# Designing a minibinder for bacterial pyridoxal phosphate homeostasis protein

Target: MNIQDNLAAINGRILQACQRADRDPNEVRLVAVSKTKPAAMIEEAAAVGQHLFGESYAQEFSAKFDQLGTAVDWHFIGGLQTNKVKYLRGKVSLIHSVDRLSLAREINRQWAKVDQVANILIQLNLGAEASKSGAGEAELEQLLRQVAELPNLHIRGLMALPPYLDDPEEVRPYFRQLRQLSEAMKARQIPGIELQELSMGMSHDFEVAIEEGATLVRVGSAIFGTRS

Starting binder: QNFVDRIDLNFTEEQLDKYFEDALNYIDNELDEAAKKGPEAFEKAVARLRRLLERLKRKVPEEKTAYQNVVETLFLVLASRHKHYLNQ

The two are predicted to dock like this:
Amino acid sequence: MNIQDNLAAINGRILQACQRADRDPNEVRLVAVSKTKPAAMIEEAAAVGQHLFGESYAQEFSAKFDQLGTAVDWHFIGGLQTNKVKYLRGKVSLIHSVDRLSLAREINRQWAKVDQVANILIQLNLGAEASKSGAGEAELEQLLRQVAELPNLHIRGLMALPPYLDDPEEVRPYFRQLRQLSEAMKARQIPGIELQELSMGMSHDFEVAIEEGATLVRVGSAIFGTRS
Amino acid sequence: QNFVDRIDLNFTEEQLDKYFEDALNYIDNELDEAAKKGPEAFEKAVARLRRLLERLKRKVPEEKTAYQNVVETLFLVLASRHKHYLNQ
């Protein structure tokens, strides 16, 4: 196992998926999922050209930021409790996991302390349970409008965590649903937001996600090795 | 019961992630409570947590790479929290 070879293989698969989808490869960025990986592995990946990393635990992120600072570009992609937002303040370039107004308000409050604007994605749950609950366009629009009023946030797009399914093609409808919701919200012309990013697709299904419009794909073990 | 006593060398990846998250929260909570009591209490909590992590390290075989990474990261988090407290 070699991080350089793994990154080359993943980037090759991204390029091939973009070609099949008639997409410019520059529309898709790889987020290297680095939770539980030592800073040395992150440095190794950075040395061969990977600059974007996604962390999932606020305390771990804070400790790694102490070591690596802005030598790499940090996203936060894991679930985020309001009392942990302080660990991220002013240090991440994108938070993917904003799924409620109370979290958005705390992010706004924390970034106001440093006179900065936090870039965020609104996370949607597109699993079977969400489909049954009827999370509708009206509810998403209301959340977008409320969050858009917060002066220290900037909405950049949407993120989804669909259910894991063995066959990646079975996940395609969930990726398509996220894209369609994004297009529907763009049509509403909500002031103050951008809906350019679609963060969707992971190690087993990112090619399908790219075909459906993903702009950020999140890959961990295929880069850093399986855990045992 | 503390997280060291609950380590299982046969966790799935998801179980190890949950274990790691629980350990992070335990450390964070212990240090936050100690900080409310003052500098002496904070230093005692750091020392106690360091001993706890040393016990965890002894329970993890060297060949269990994922577990070794978890242990190393927990030490890093503790050191980072200590450094930030001292710099206040």
């Amino acid at each position: 196992m070699n991080i350089q070879d793994n990154l080359a293989a993943i980037n090759g698969r991204i390029l091939q998926a973009c070609q099949r989808a008639d997409r410019d490869p520059n529309e898709v960025r790889l987020v290297a999922v680095s939770k539980t990986k030592p800073a040395a592995m992150i440095e190794e990946a950075a040395a061969v050209g990977q600059h974007l990393f996604g962390e999932s635990y606020a305390q771990e992120f804070s400790a790694k930021f102490d070591q690596l600072g802005t030598a790499v570009d940090w996203h936060f992609i894991g679930g985020l409790q309001t009392n942990k937002v302080k660990y991220l303040r002013g240090k991440v370039s994108l938070i993917h996991s904003v799924d409620r107004l109370s979290l958005a308000r705390e992010i706004n409050r924390q970034w106001a302390k440093v006179d900065q604007v936090a870039n965020i994605l609104i996370q949607l749950n597109l699993g079977a349970e969400a489909s049954k609950s009827g999370a509708g366009e009206a509810e998403l629009e209301q959340l977008l409008r409320q969050v858009a009023e917060l002066p220290n946030l900037h909405i950049r797009g949407l993120m989804a965590l669909p259910p894991y399914l063995d066959d990646p093609e079975e996940v395609r409808p969930y990726f398509r649903q996220l894209r369609q919701l994004s297009e529907a919200m763009k049509a509403r012309q909500i002031p103050g937001i951008e809906l350019q990013e679609l963060s969707m697709g992971m190690s087993h299904d990112f090619e399908v996600a790219i075909e459906e419009g993903a702009t950020l794909v999140r890959v961990g073990s295929a880069i850093f090795g399986t855990r045992s | 019961q503390n997280f060291v006593d609950r380590i299982d060398l046969n966790f799935t990846e998801e179980q190890l992630d949950k274990y790691f998250e629980d350990a992070l929260n335990y450390i964070d909570n212990e240090l936050d409570e100690a900080a409310k009591k003052g500098p002496e209490a904070f230093e005692k909590a750091v020392a106690r947590l360091r001993r706890l992590l040393e016990r965890l390290k002894r329970k993890v075989p060297e060949e269990k790479t994922a577990y070794q990474n978890v242990v190393e990261t927990l030490f890093l988090v503790l050191a980072s929290r200590h450094k930030h407290y001292l710099n206040q």

None of these binders has been made or tested; all structures and binding effects are predictions.

## Helix 1 and the target's K35 loop

Problem 1. What happens when binder helix 1 takes D to E at position 17 and N to D at position 25?

Solution. The design is predicted to bind much worse, so the starting binder remains the parent. Position 17 loses its salt bridge to target K35, and position 25 switches its hydrogen bond from target Q59 to N83. The whole binder shifts, and neither mutation can be blamed alone.

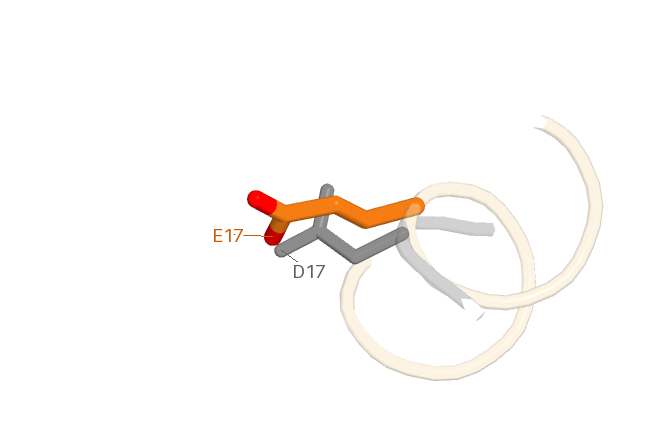
D to E at position 17, with the old binder overlaid on the new pose, old side chain gray and new orange; target residues, blue in close-ups, are too distant to appear. Only one of the repeated predictions is pictured each time, with dashes for its possible hydrogen bonds; only those that persist from model to model count as bonds in the text.

Problem 2. What about D to N at position 17, F to W at 20 and, in helix 3, A to V at 66?

Solution. The modelled interface deteriorates sharply. Uncharged N17 only grazes target K35. W20 keeps the old contacts with target T36, Y57 and E60 and adds a hydrogen bond to E60, but binder L24 loses target Q59, possibly displaced by the larger ring. V66 makes no lasting contact.

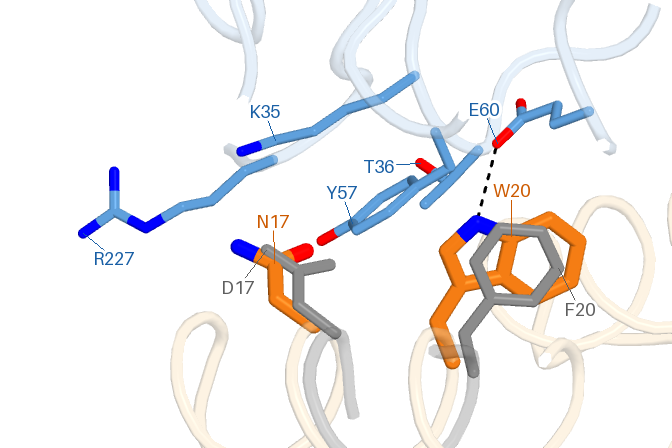
F to W at position 20 and D to N at 17, with target K35, T36, Y57 and E60.

## Helix 3 and the target's E60

Problem 3. How does helix 3 take T to L at position 65, Y to W at 67 and T to H at 73?

Solution. The set is predicted to be very harmful. Positions 65 and 67 hardly engage the target. T73 rested against target E60; H73 hydrogen-bonds to it and to the K37 backbone. However, binder N69 and E72 leave target P38, and binder N25 loses target Q59. New hydrogen bonds may not compensate for disturbed neighbors.

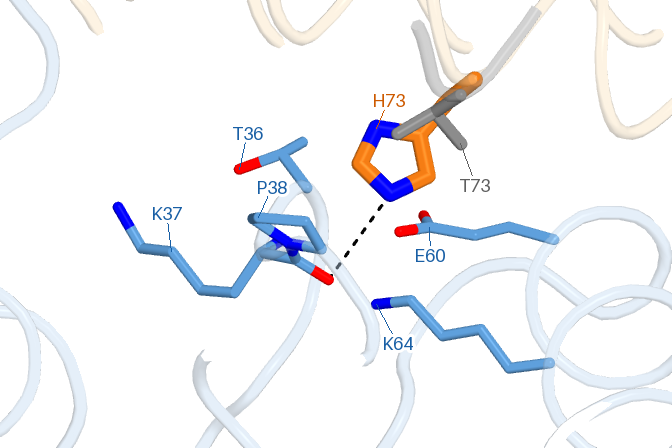
T to H at position 73, with target T36, K37, P38 and E60.

Problem 4. What follows from T to S at position 73, L to I at 76 and V to A at 77?

Solution. This variant comes out far behind in the prediction, with no reliable placement. The original side chains lie against target E60, A63, Q67 and Q59. Shortening two and reshaping the third probably loosens the fit.

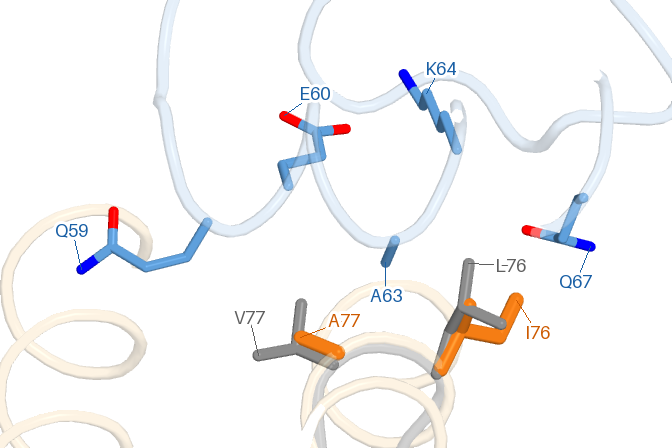
L to I at position 76 and V to A at 77, with target Q59, A63 and Q67.

Problem 5. What about T to Y at position 65, Y to R at 67 and T to N at 73?

Solution. The combination is predicted to be neutral, and the parent stays. N73 hydrogen-bonds to target E60 and the T36 backbone, while binder E72 loses target P38. Y65 and R67 merely brush target S228. Position 73 can apparently accommodate a modest polar side chain.

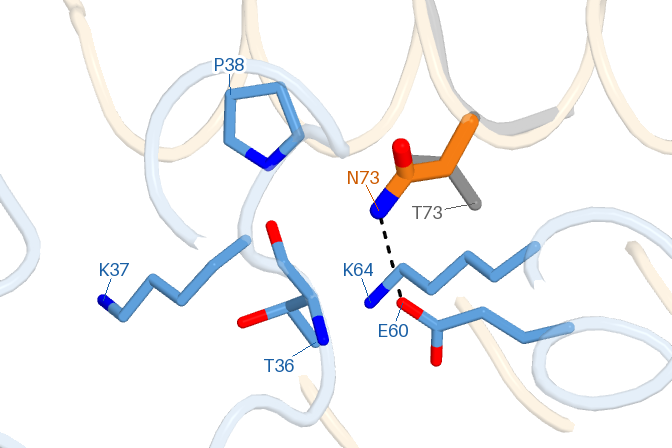
T to N at position 73, with target T36, P38 and E60.

## The faces of helices 1 and 3

Problem 6. What is the effect of D to H at position 28, V to L at 70 and V to T at 77?

Solution. Binding is predicted to be much worse, and the pose is uncertain. D28 formed a salt bridge with target K84 and a hydrogen bond with Y87; histidine lacks its negative charge. T77 makes the side chain facing target Q59 more polar. Either could matter, as could L70, although V70 had no stable contact.

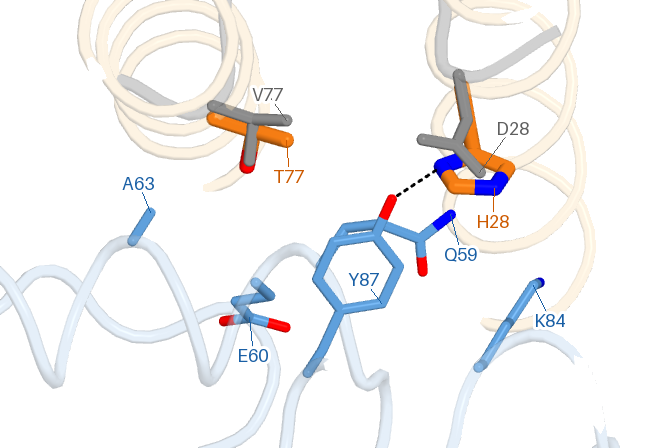
D to H at position 28 and V to T at 77, with target Q59, K84 and Y87.

Problem 7. How does helix 1 fare with D to W at position 17 and D to F at 28?

Solution. The pair is predicted to be strongly deleterious, leaving no trustworthy pose. The aspartates paired with target K35 and K84. Aromatic rings cannot form those salt bridges, and their bulk may also interfere.

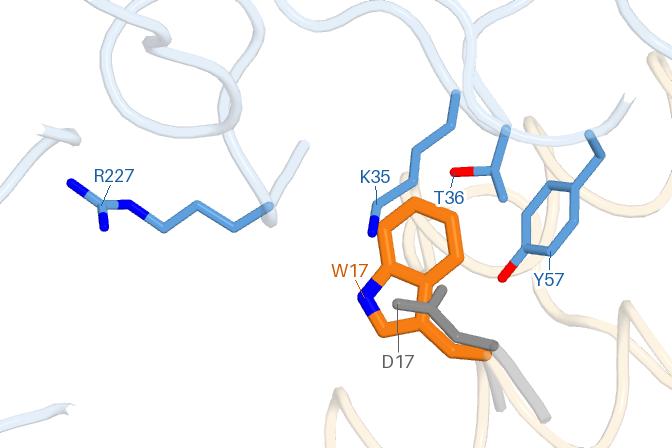
D to W at position 17, with target K35, T36 and Y57.

Problem 8. What comes of D to N at position 17, L to P at 24 and V to A at 70?

Solution. The design falls far behind in the prediction and cannot be placed with confidence. L24 sat against target Y57 and Q59. Proline offers less surface and tends to break helices, making it a plausible cause, though N17 also forfeits the charge facing target K35.

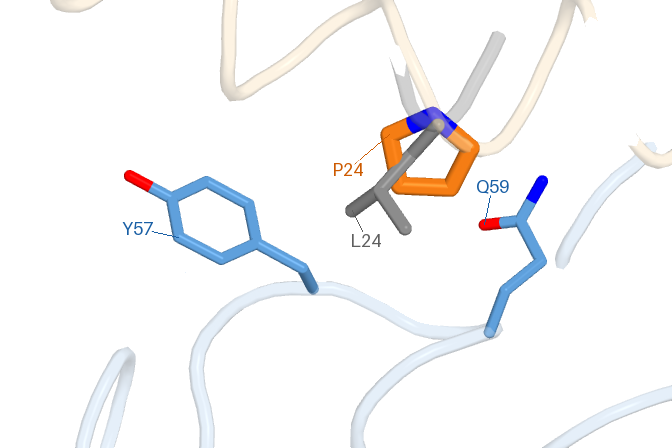
L to P at position 24, with target Y57 and Q59.

Problem 9. What about L to Y at position 24, N to L at 69 and E to W at 72?

Solution. These mutations are predicted to be very harmful, and no dependable pose emerges. Tyrosine may be too large for the leucine's place beside target Y57 and Q59. Both binder residues touching target P38 change too, so the cause is unresolved.

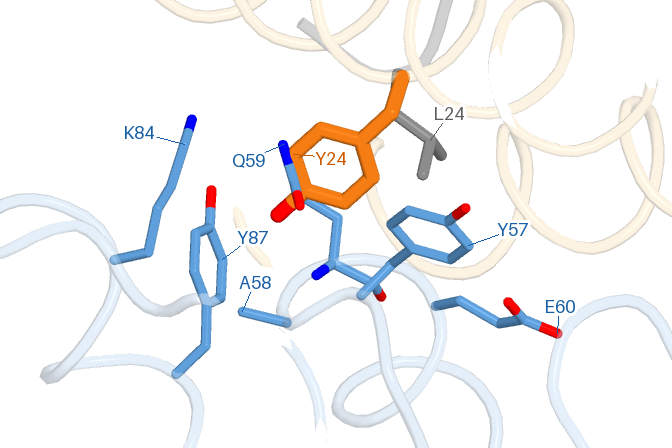
L to Y at position 24, overlaid on the parent's pose, with target Y57 and Q59.

Problem 10. How does helix 3 respond to T to K at position 73 and L to Q at 76?

Solution. The variant is predicted to bind far worse, with its position in doubt. Lysine might pair with target E60, but target K37 and K64 are nearby and could repel it. Glutamine removes the hydrophobic surface that covered target A63.

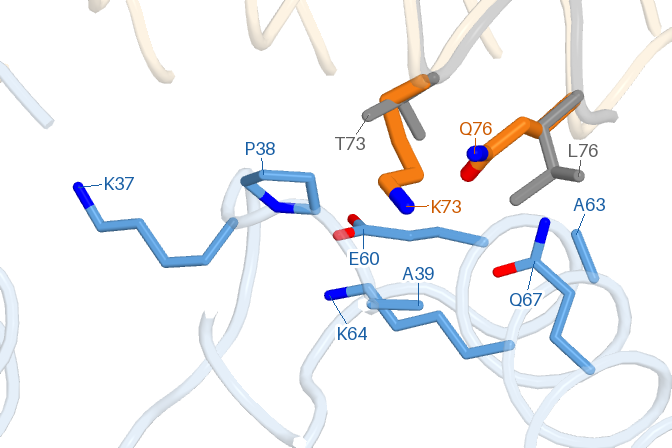
T to K at position 73 and L to Q at 76, with target K37, E60, A63 and K64.

Problem 11. What results from D to E at position 17 and T to I at 73?

Solution. The modelled interface improves greatly, and this design becomes the parent. E17 keeps the salt bridge to target K35, lies along that lysine and hydrogen-bonds to Y57. I73 extends its contact from target E60 to T36 and K37, probably burying their nonpolar portions. Binder N25 also reaches target K84, and binder L76 reaches target K64. E17 appeared in trial 1 without these benefits, so its effect seems to depend on context.

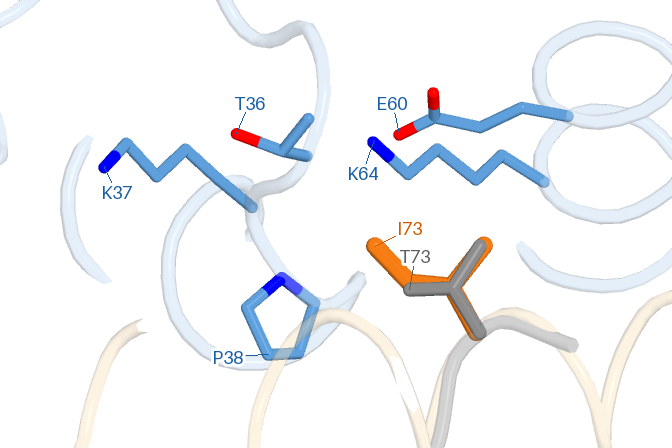
T to I at position 73, with target T36, K37 and E60.

Problem 12. What do F to E at position 20 and L to F at 24 do in helix 1?

Solution. They are predicted to be highly deleterious, and the pose becomes unreliable. F20 covered target T36, Y57 and E60. Glutamate removes the ring and would put like charges together at E60, while F24 may crowd target Y57.

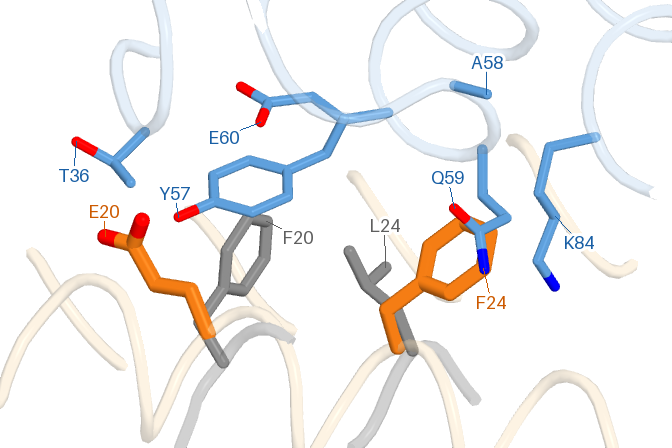
L to F at position 24 and F to E at 20, overlaid on the parent's pose, with target T36, Y57 and E60.

Problem 13. What about D to S at position 28, L to W at 76 and S to Y at 80?

Solution. The design is predicted to bind much worse. S28 keeps a hydrogen bond to target Q59 but loses K84 and Y87. W76 leaves target A63, K64 and Q67 for P38 and A39. Y80 touches more of the target but gives up the hydrogen bond to D66. Binder L24 and N25 also lose target Q59, suggesting that the large rings disturb the fit.

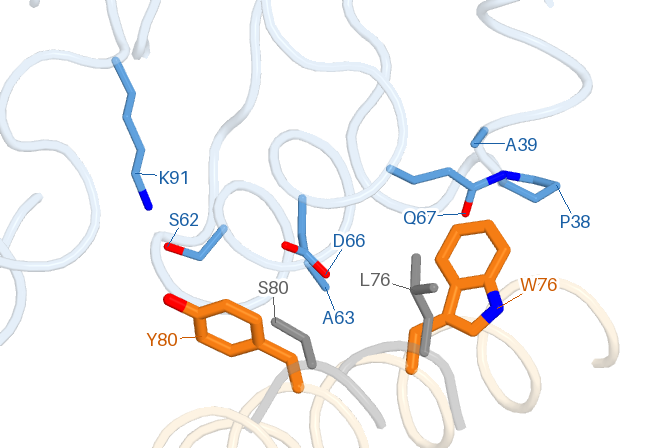
S to Y at position 80 and L to W at 76, with target P38, A39, A63 and D66.

## Around the target's K84, K35 and D66

Problem 14. What is the effect of Y to W at position 19, N to D at 25 and E to S at 72?

Solution. The set is predicted to be beneficial and becomes the new parent. D25 keeps the hydrogen bond to target Q59 and takes over the K84 salt bridge from binder D28. S72 withdraws somewhat from target P38, binder V70 meets target T36, and W19 has no persistent contact. No mutation is isolated, and D25 accompanied a large setback in trial 1, where the pose shifted.

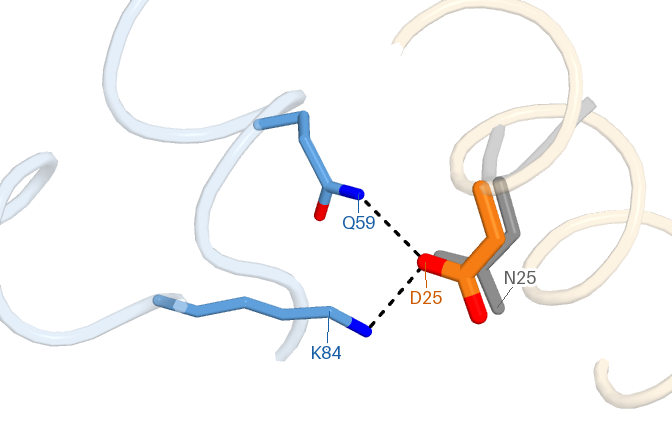
N to D at position 25, with target Q59 and K84.

Problem 15. How do E to L at position 17 and T to M at 65 fare?

Solution. They are predicted to be harmless but bring no gain, so the parent stays. L17 still lies against target K35, without the salt bridge or the hydrogen bond to Y57. Position 65 loses target R227. Nonpolar contact with the lysine may be enough in this parent.

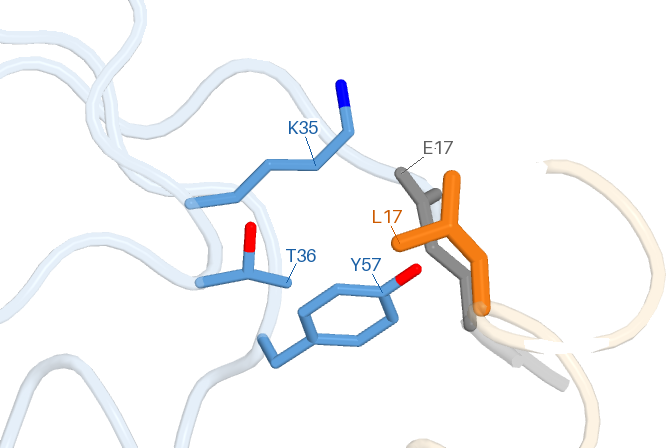
E to L at position 17, with target K35 and Y57.

Problem 16. What about E to R at position 17 and L to M at 76?

Solution. This pair comes out behind in the prediction. R17 touches target K35 but loses the same polar bonds as L17 and brings a potentially repulsive charge. M76 keeps target A63 and K64 but loses Q67. Either change could contribute.

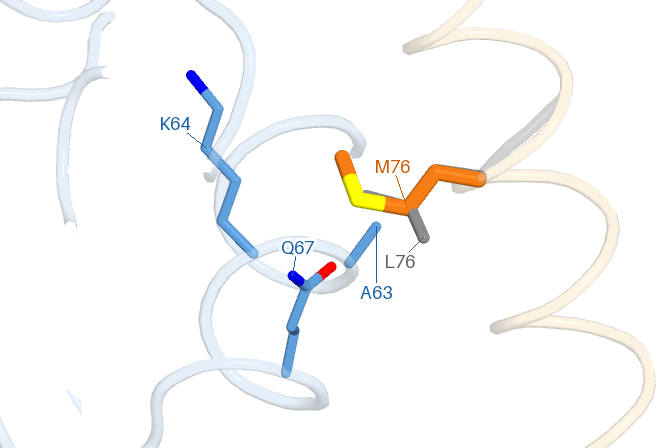
L to M at position 76, with target A63, K64 and Q67.

Problem 17. What follows from S to E at position 72 and S to T at 80?

Solution. The predicted effect is neutral, and the parent is kept. E72 regains target P38. T80 touches target A63 and D66 without the hydrogen bond, while binder K83 forms a salt bridge to D66. Binder E17 loses its bond to target Y57, and binder L76 loses target K64. Gains and losses seem to cancel.

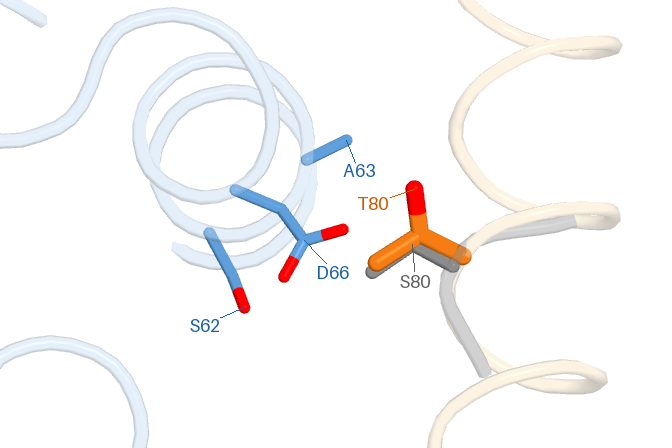
S to T at position 80, with target S62, A63 and D66.

## The whole interface

The best design comes from trial 14 and is predicted to bind far better than the start, with a confidently modelled interface. It carries E17 and I73 from trial 11, plus W19, D25 and S72.

Final binder: QNFVDRIDLNFTEEQLEKWFEDALDYIDNELDEAAKKGPEAFEKAVARLRRLLERLKRKVPEEKTAYQNVVSILFLVLASRHKHYLNQ

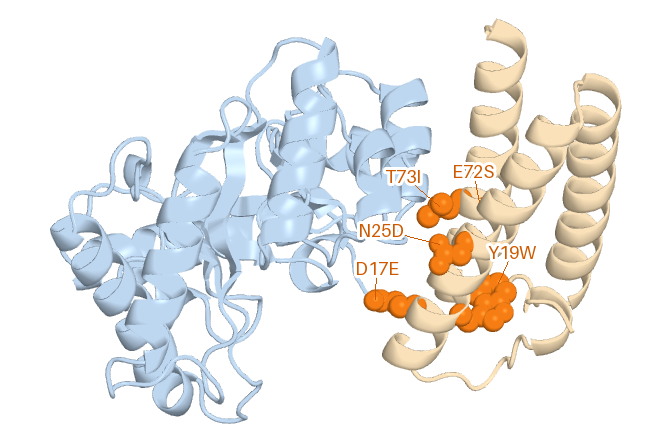
The final complex, with the target pale blue, the binder pale orange and the mutated side chains as orange spheres.

The predictions favor a hydrophobic center on helices 1 and 3: binder F20 and L24 around target Y57, I73 against target T36, K37 and E60, L76 over target A63, and V77 against target Q59.

Around it, they favor acidic side chains: binder E17 by target K35, though leucine is tolerated, and D25 and D28 by target Q59, K84 and Y87. Binder R81 hydrogen-bonds to target Y87, while binder S80 and H84 bond to target D66. Positions 65 and 72 appear more forgiving.

The predictions disfavor large rings at binder positions 24, 76 and 80, proline in helix 1, positive charge at 17 or 73, and replacing F20, V77 or D28. Because every trial combined mutations, these preferences remain inferences.